# Mutating a minibinder against a DUF551 domain-containing protein

The target is a DUF551 domain-containing protein from the Terrabacteria group.

Target sequence: MERAIDGELLELEIANIANKLAKSDAQKALMGRVMYCVEHMPTLPPPNEPLTWNELGNMVEKPVYIVELEDGESCWVLVHTVDDIKALFVSAFDQYDCGNRELYGQTWLAYRRPPEVSP

Starting binder sequence: SKEEIEEELIALLIKLMALFNQIIKLGGGSSEAKEVIKKFTEVLKETQEFAKENEVSVEEVIRFLKAVTPPGQEEVLNIVIQIYKENQ

Structure prediction before any mutation:
Amino acid sequence: MERAIDGELLELEIANIANKLAKSDAQKALMGRVMYCVEHMPTLPPPNEPLTWNELGNMVEKPVYIVELEDGESCWVLVHTVDDIKALFVSAFDQYDCGNRELYGQTWLAYRRPPEVSP
Amino acid sequence: SKEEIEEELIALLIKLMALFNQIIKLGGGSSEAKEVIKKFTEVLKETQEFAKENEVSVEEVIRFLKAVTPPGQEEVLNIVIQIYKENQ
Repeated sequence: MERAIDGELLELEIANIANKLAKSDAQKALMGRVMYCVEHMPTLPPPNEPLTWNELGNMVEKPVYIVELEDGESCWVLVHTVDDIKALFVSAFDQYDCGNRELYGQTWLAYRRPPEVSP
Repeated sequence: SKEEIEEELIALLIKLMALFNQIIKLGGGSSEAKEVIKKFTEVLKETQEFAKENEVSVEEVIRFLKAVTPPGQEEVLNIVIQIYKENQ
């Protein structure tokens, strides 16, 4: 749950929440409720929508998750270069060397993390 | 943050796998592979130190290593896992 109770009661019921939060982005105990109410700005993870081309260009040297829309193949790659025509990637096994900008959004997409629902 | 830790770890693990595959392609005895082997060793050590500093367990590193490895590459993956575990 990306926005709801981030930091309200997390510390108090950790045992009850741990199983629900076994999905690794589990929330953990925060500081007391008083600090939360007074100054604390909840830090929510960014949405995992498809990256825009400009956002992809800002991901050089960072990992992205590529999904091929036609066959559902997907993997992590490292962004190497991005220009107005194409993106170049480093994959663990050289499987995604190049992504064409004209086909972006049509045959392939990049995400910051694997999407919850397969496209 | 946790996200920044995971990003850096995934990037290191992609590099680690890519370098090992380069060593395989070049052949471990070639002069070209010597520099790649050195780089692989450096990334391996950097990954282990990063995981230790950020309290990322060996099991979590292996989970991410599996996540960055495409299906059908299990033999290479298992070798890299063993190298990681034996050089702690």

All structures and binding effects described here are computational predictions, not measurements.

## Helix 1 and the target's W76, F93 and D94

The first variant combines I10L in helix 1 with Q73L in a loop. I10 rests against the target's P63 and W76, and Q73 against its F93. Predicted binding is improved, and this becomes the working design. The pose shifts: L10 keeps the same partners, L73 covers target A92 as well as F93, binder N21 gains a hydrogen bond to the F93 backbone, and binder I14 loses target S91. Leucine plausibly suits the nonpolar A92/F93 patch better than glutamine, though neither mutation is tested alone.

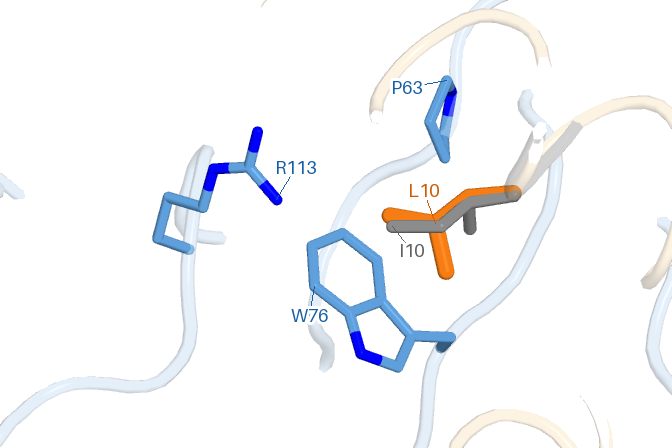
I10L beside target P63, W76 and R113, with the old side chain overlaid in gray, the new one in orange and target residues in blue. In every panel, a dashed line is a polar contact in that particular model; the text counts only contacts that most of the models share.

Next come L10Y, I23L, K25D and P70V. On the target, L10 touches P63 and W76, P70 touches A92 and F93, and K25 forms a salt bridge with D94 and a hydrogen bond to the F93 backbone. I23 has no stable partner. The variant underperforms badly in silico, and no reliable pose emerges. A bulky tyrosine may crowd target W76, or aspartate may repel D94, but the effects cannot be separated.

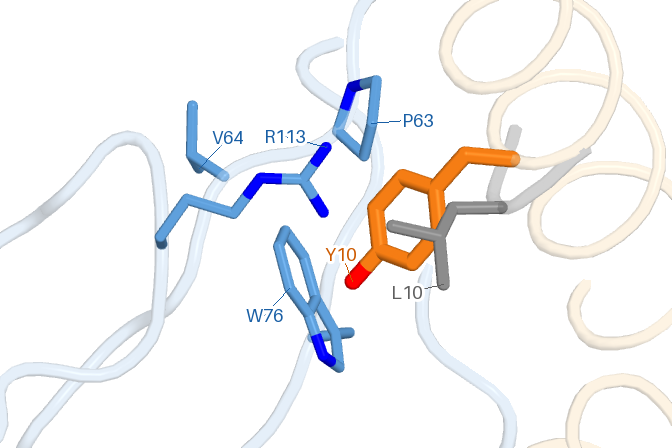
L10Y overlaid on the earlier pose, near target P63, V64 and W76.

G27I and K38H change a loop residue and a helix 2 residue, neither in regular contact with the target. The pair is predicted to be very damaging, leaving the binder's placement uncertain. No direct contact explains this, although glycine allows loop conformations that isoleucine cannot easily adopt.

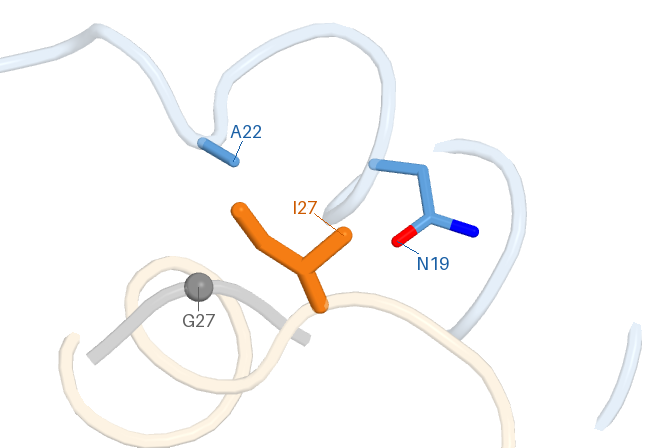
G27I with target N19 and A22.

K25R, alone, replaces the lysine that reaches the target's D94 and F93 backbone. Predicted binding is essentially unchanged, and the working design keeps lysine. Arginine retains the backbone hydrogen bond without the salt bridge, which suggests that the bridge is dispensable in this setting.

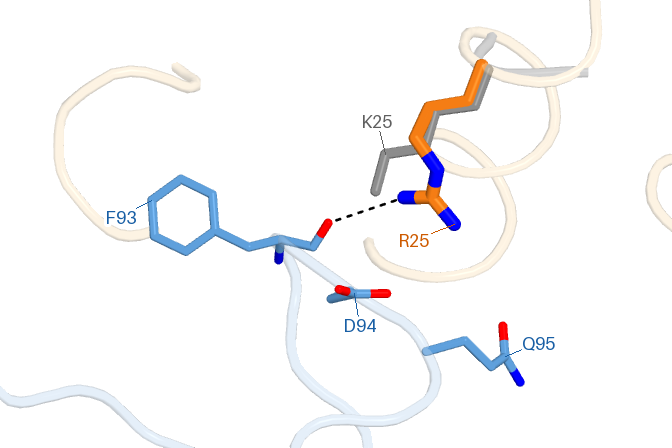
K25R near target F93, D94 and Q95, with the old binder overlaid on the new pose.

I24L in helix 1 and I79M in helix 4 swap hydrophobic residues that make no consistent target contact. Predicted binding is sharply reduced, with no dependable pose. The contacts offer no explanation; disturbed packing within the binder is one possibility.

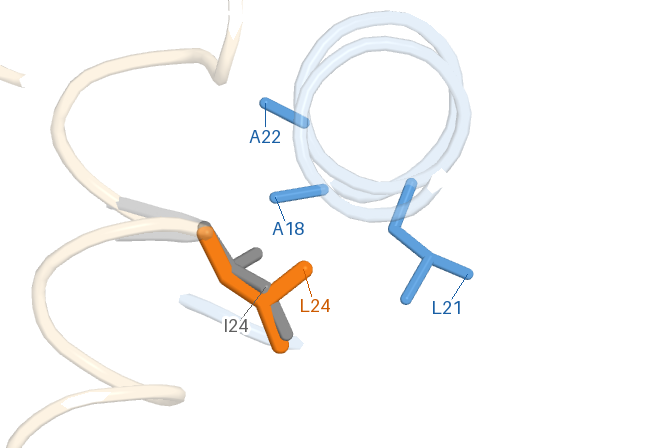
I24L overlaid on the earlier pose, near target A18, L21 and A22.

K25E reverses the charge facing target D94 and F93, while K45Y changes a helix 2 residue with no steady partner. This variant strongly underperforms in silico. E25 only grazes F93, Y45 meets the target's own L10, and binder E7 loses target K62. Since K25R gives up the salt bridge harmlessly, repulsion from D94 seems a likelier problem than the missing bridge, and K45Y may contribute too.

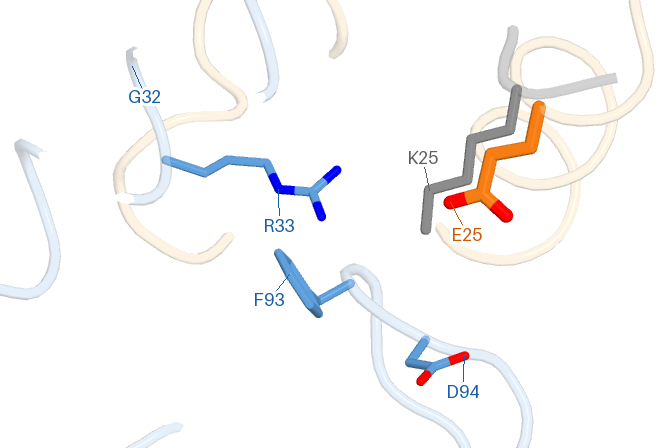
K25E with target G32, R33, F93 and D94.

G27F in the loop arrives with E86R in helix 4, and neither original residue holds on to the target. Predicted binding is greatly reduced, and the complex cannot be placed reliably. Both variants that replace G27 fare poorly, which fits a structural role for glycine, but each carries another mutation.

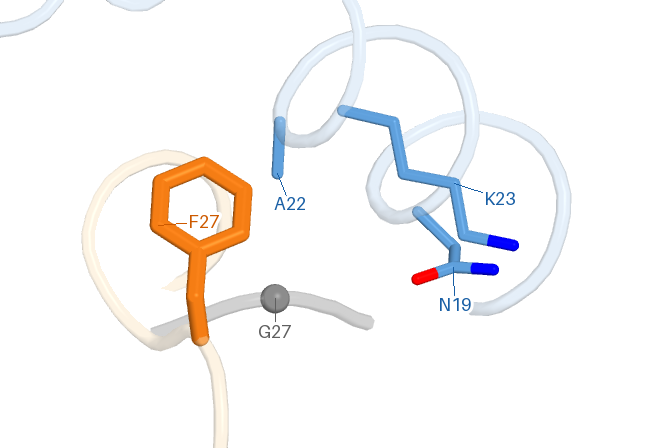
G27F overlaid on the earlier pose, near target N19, A22 and K23.

## The start of helix 1 and the target's prolines

E3D, E7D, L19A and I24V all shorten helix 1 side chains. Only E7 has regular partners, the target's K62 and P63. The set is predicted to be highly damaging and yields no trustworthy pose. Aspartate has less reach than glutamate and is a poorer helix former, so both the contact and the helix may suffer.

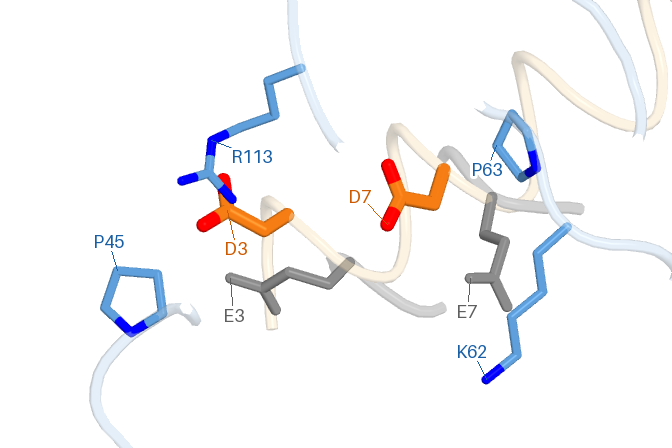
E7D and E3D with target P45, K62, P63 and R113.

L10I and L73Q restore the starting residues, alongside I24V and I37V at positions without steady target contacts. L10 lies on target P63 and W76, and L73 on target A92 and F93. The variant underperforms the working design in silico. I10 keeps the same partners, but Q73 loses A92, and binder N21 now leans on F93 without bonding to its backbone. This reverses gains seen in the first variant and supports keeping the leucines, though the valines could share the blame.

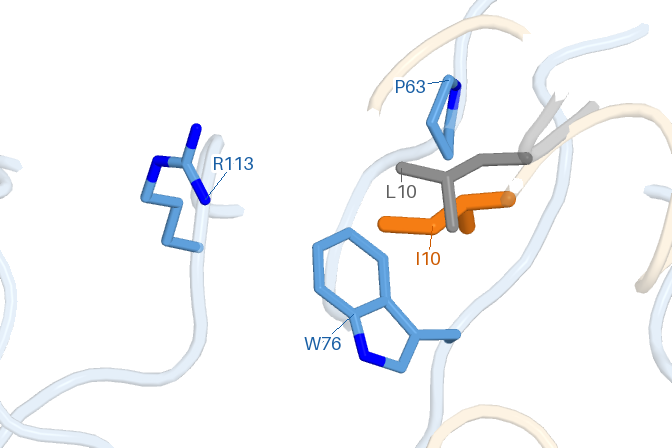
L10I beside target P63, W76 and R113.

E3Y, alone, replaces a glutamate near the binder's N-terminus that has no lasting target contact. It outperforms the working design by a wide margin in silico and is carried forward. The pose shifts, and Y3 settles against target P45 and P46. Aromatic rings stack well on proline rings, so the likely benefit is an extra nonpolar anchor at this end of the helix.

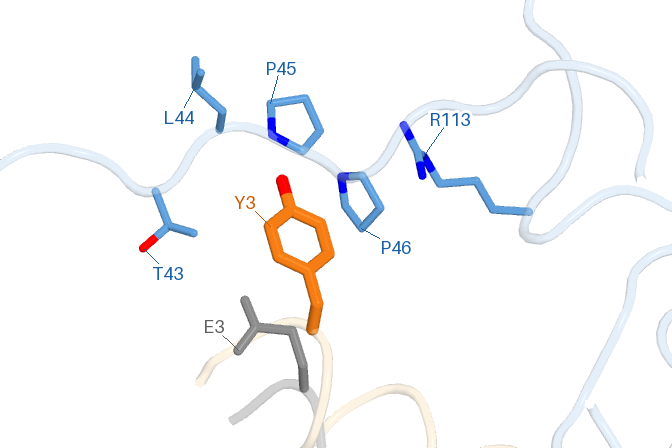
E3Y with target T43, L44, P45 and P46.

## Along helix 1, from target D94 to P63

The next variant carries N21T, Q22K, K25R and G72A. N21 hydrogen-bonds to the backbone of target A92 and F93, Q22 brushes target Q95, K25 engages target F93 and D94, and G72 has no steady partner. Predicted binding is improved, and all four mutations enter the working design.

T21 keeps the A92 hydrogen bond and rests on F93, as does A72. R25 forms the salt bridge with D94, which binder K22 and A18 also touch. Binder I14 trades target V90 for S91, and binder P70 loses A92. More nonpolar surface around F93 and more positive charge near D94 probably help, but no single mutation can take the credit.

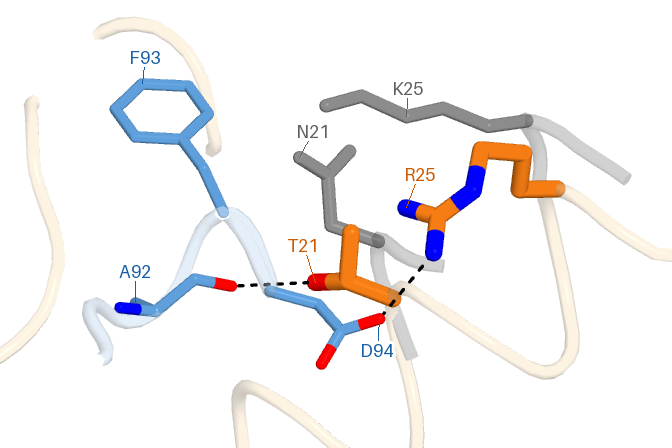
N21T and K25R with target A92, F93 and D94.

A11R enlarges a residue that lightly touches target E61, P63 and L78, while R25Y replaces the salt-bridge partner of target D94. Together they are predicted to be severely damaging. The binder shifts, with R11 lying on L78 and Y25 finding no stable contact. Crowding at position 11, less positive charge near D94, or both could be responsible.

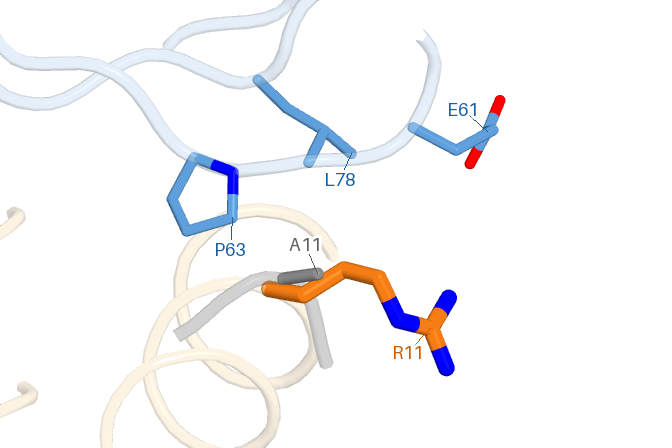
A11R with target E61, P63 and L78.

E7V and A18L make helix 1 more hydrophobic where E7 meets target K62 and P63 and where A18 meets target D94. Predicted binding is much reduced. In the altered pose, V7 has no steady partner, L18 just skims target M35, and binder T21 and K22 lose their packing on F93 and D94, respectively. Leucine may be too large for the close approach at position 18, and valine may be a poor substitute for glutamate's long side chain.

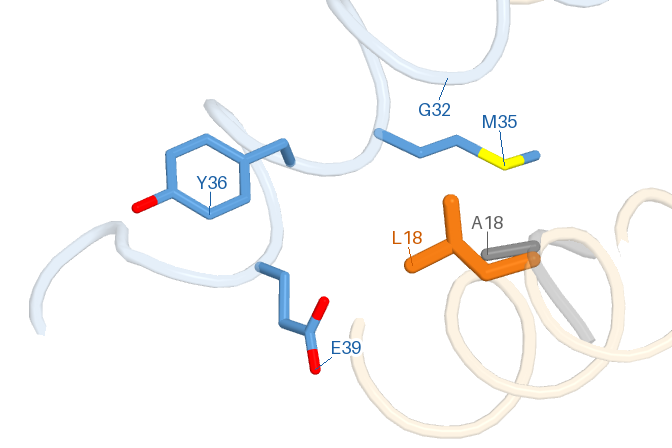
A18L near target G32, M35, Y36 and E39, with the old binder overlaid on the new pose.

L10Q changes only the leucine seated on target P63 and W76. In silico it underperforms heavily, with no convincing pose. A polar amide is probably a poor match for those rings, and this isolated mutation is the clearest evidence that position 10 needs a hydrophobic side chain.

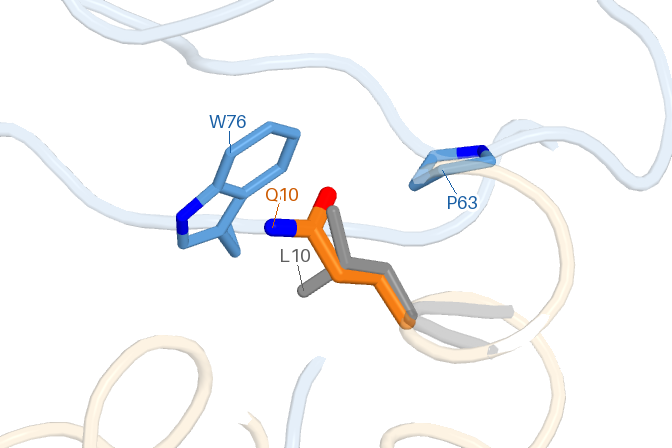
L10Q overlaid on the earlier pose, beside target P63 and W76.

E7R is paired with V68Q in helix 3. E7 lies along target K62 and P63, and V68 against target W76. Predicted binding is reduced by a large margin. R7 still touches P63 and hydrogen-bonds to the backbone of target P63 and R112, while Q68 bonds to target Y65 and touches P114. However, the pose moves, and binder I14, A18 and T21 lose their packing on target S91, D94 and F93, respectively. The new polar contacts apparently do not repay what is lost farther along the helix.

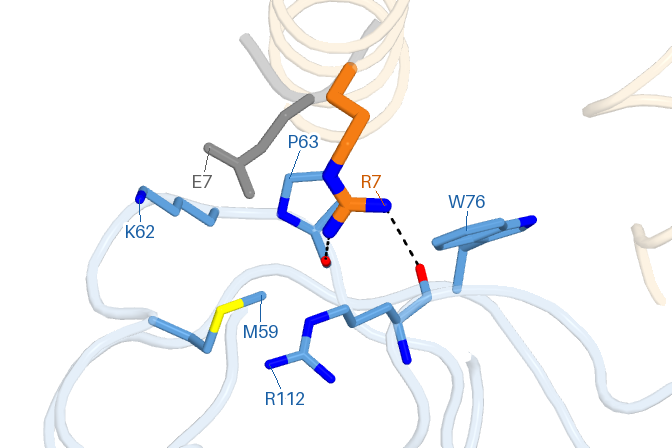
E7R with target K62, P63, W76 and R112.

A18V adds a little bulk to the alanine against target D94. The mutation is predicted to be damaging. V18 touches target V90 as well as D94, but binder I14 loses target S91. Taken with the A18L variant, this suggests that a small residue lets the helix seat more closely.

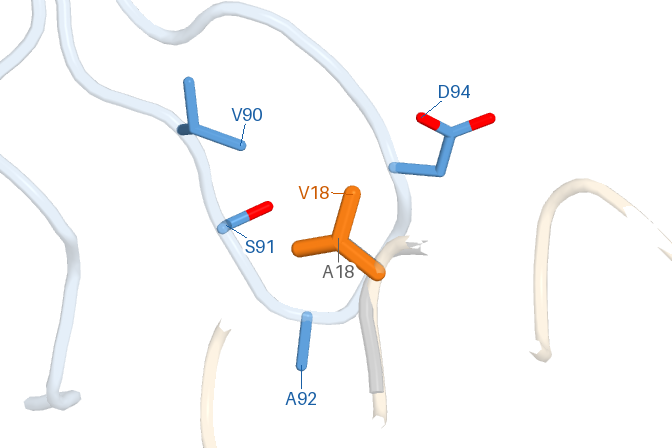
A18V with target V90, S91, A92 and D94.

Y3R, E7R, A11E and R25L span helix 1. On the target, Y3 contacts P45 and P46, E7 contacts K62 and P63, A11 grazes E61, P63 and L78, and R25 pairs with D94. This variant underperforms drastically in silico and has no well-defined pose. Losing the tyrosine anchor is a likely contributor, and E11 may also repel target E61.

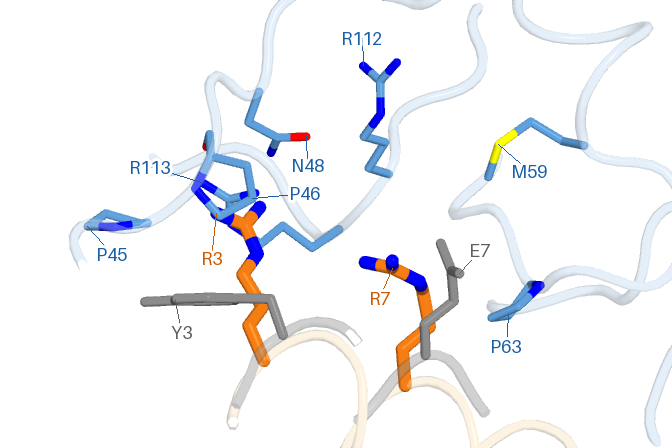
Y3R and E7R overlaid on the earlier pose, near target P45, P46, P63 and R112.

## Helices 3 and 4

V76N puts a polar residue in the binder's helix 4, where valine has no regular target contact. It is predicted to be tolerated, with no clear gain, so valine stays. N76 also makes no steady contact, which probably explains the neutral result, although binder T21 picks up a contact with target D94.

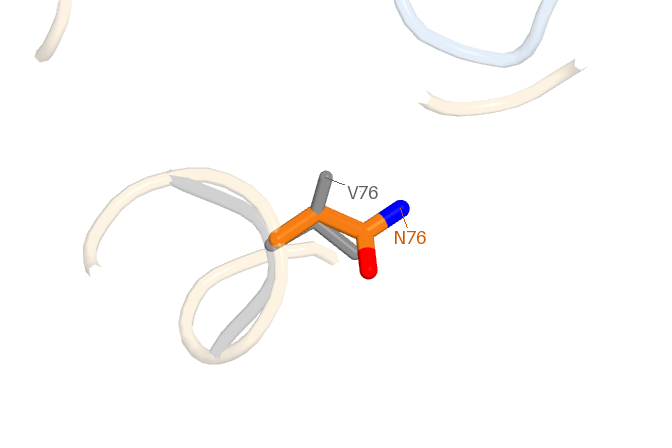
V76N, with no target residue close enough to be drawn.

L10M, K22I, A67L and V68S come together. L10 sits on target P63 and W76, K22 touches target D94, and in helix 3, V68 presses on W76 while A67 only brushes it. Predicted binding is far lower, with no reliable pose. Reworking the nonpolar cover of W76 while removing a positive charge near D94 may weaken both patches.

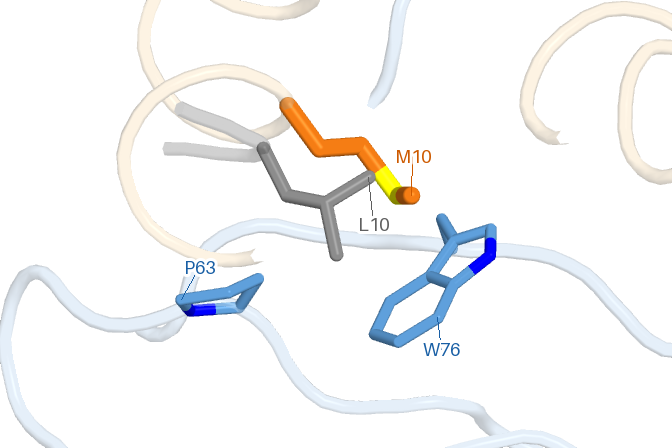
L10M overlaid on the earlier pose, beside target P63 and W76.

## The interface as a whole

The best design carries E3Y, I10L, N21T, Q22K, K25R, G72A and Q73L. It far outperforms the starting binder in silico, and its interface is predicted with confidence.

Final sequence: SKYEIEEELLALLIKLMALFTKIIRLGGGSSEAKEVIKKFTEVLKETQEFAKENEVSVEEVIRFLKAVTPPALEEVLNIVIQIYKENQ

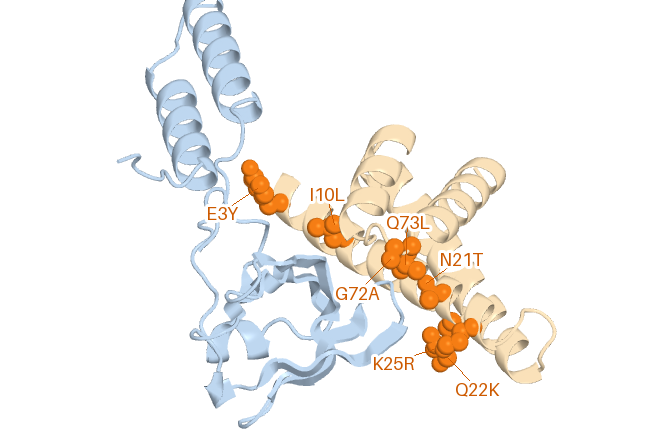
The final complex, with the target in pale blue, the binder in pale orange and side chains that differ from the start as orange spheres.

The predictions favor a binder whose first helix links several target patches. An aromatic Y3 covers target P45 and P46, the best isolated gain. Aliphatic L10, I14 and V68 surround target W76, with binder E7 along target K62 and P63, and binder I14 and K15 on target L78. Target A92 and F93 take nonpolar contacts from binder M17, P70, A72 and L73, plus a backbone hydrogen bond from T21. Beside target D94, the favored binder residues are a small A18 and positively charged K22 and R25.

The predictions disfavor a polar residue at binder position 10 and extra bulk at 18. Less certainly, because the mutations come in groups, they argue against an acid at 25, large charged residues at 11, polar residues at 68, and replacing E7. Binder I24 and G27 also look best left alone, even though neither has a steady contact with the target.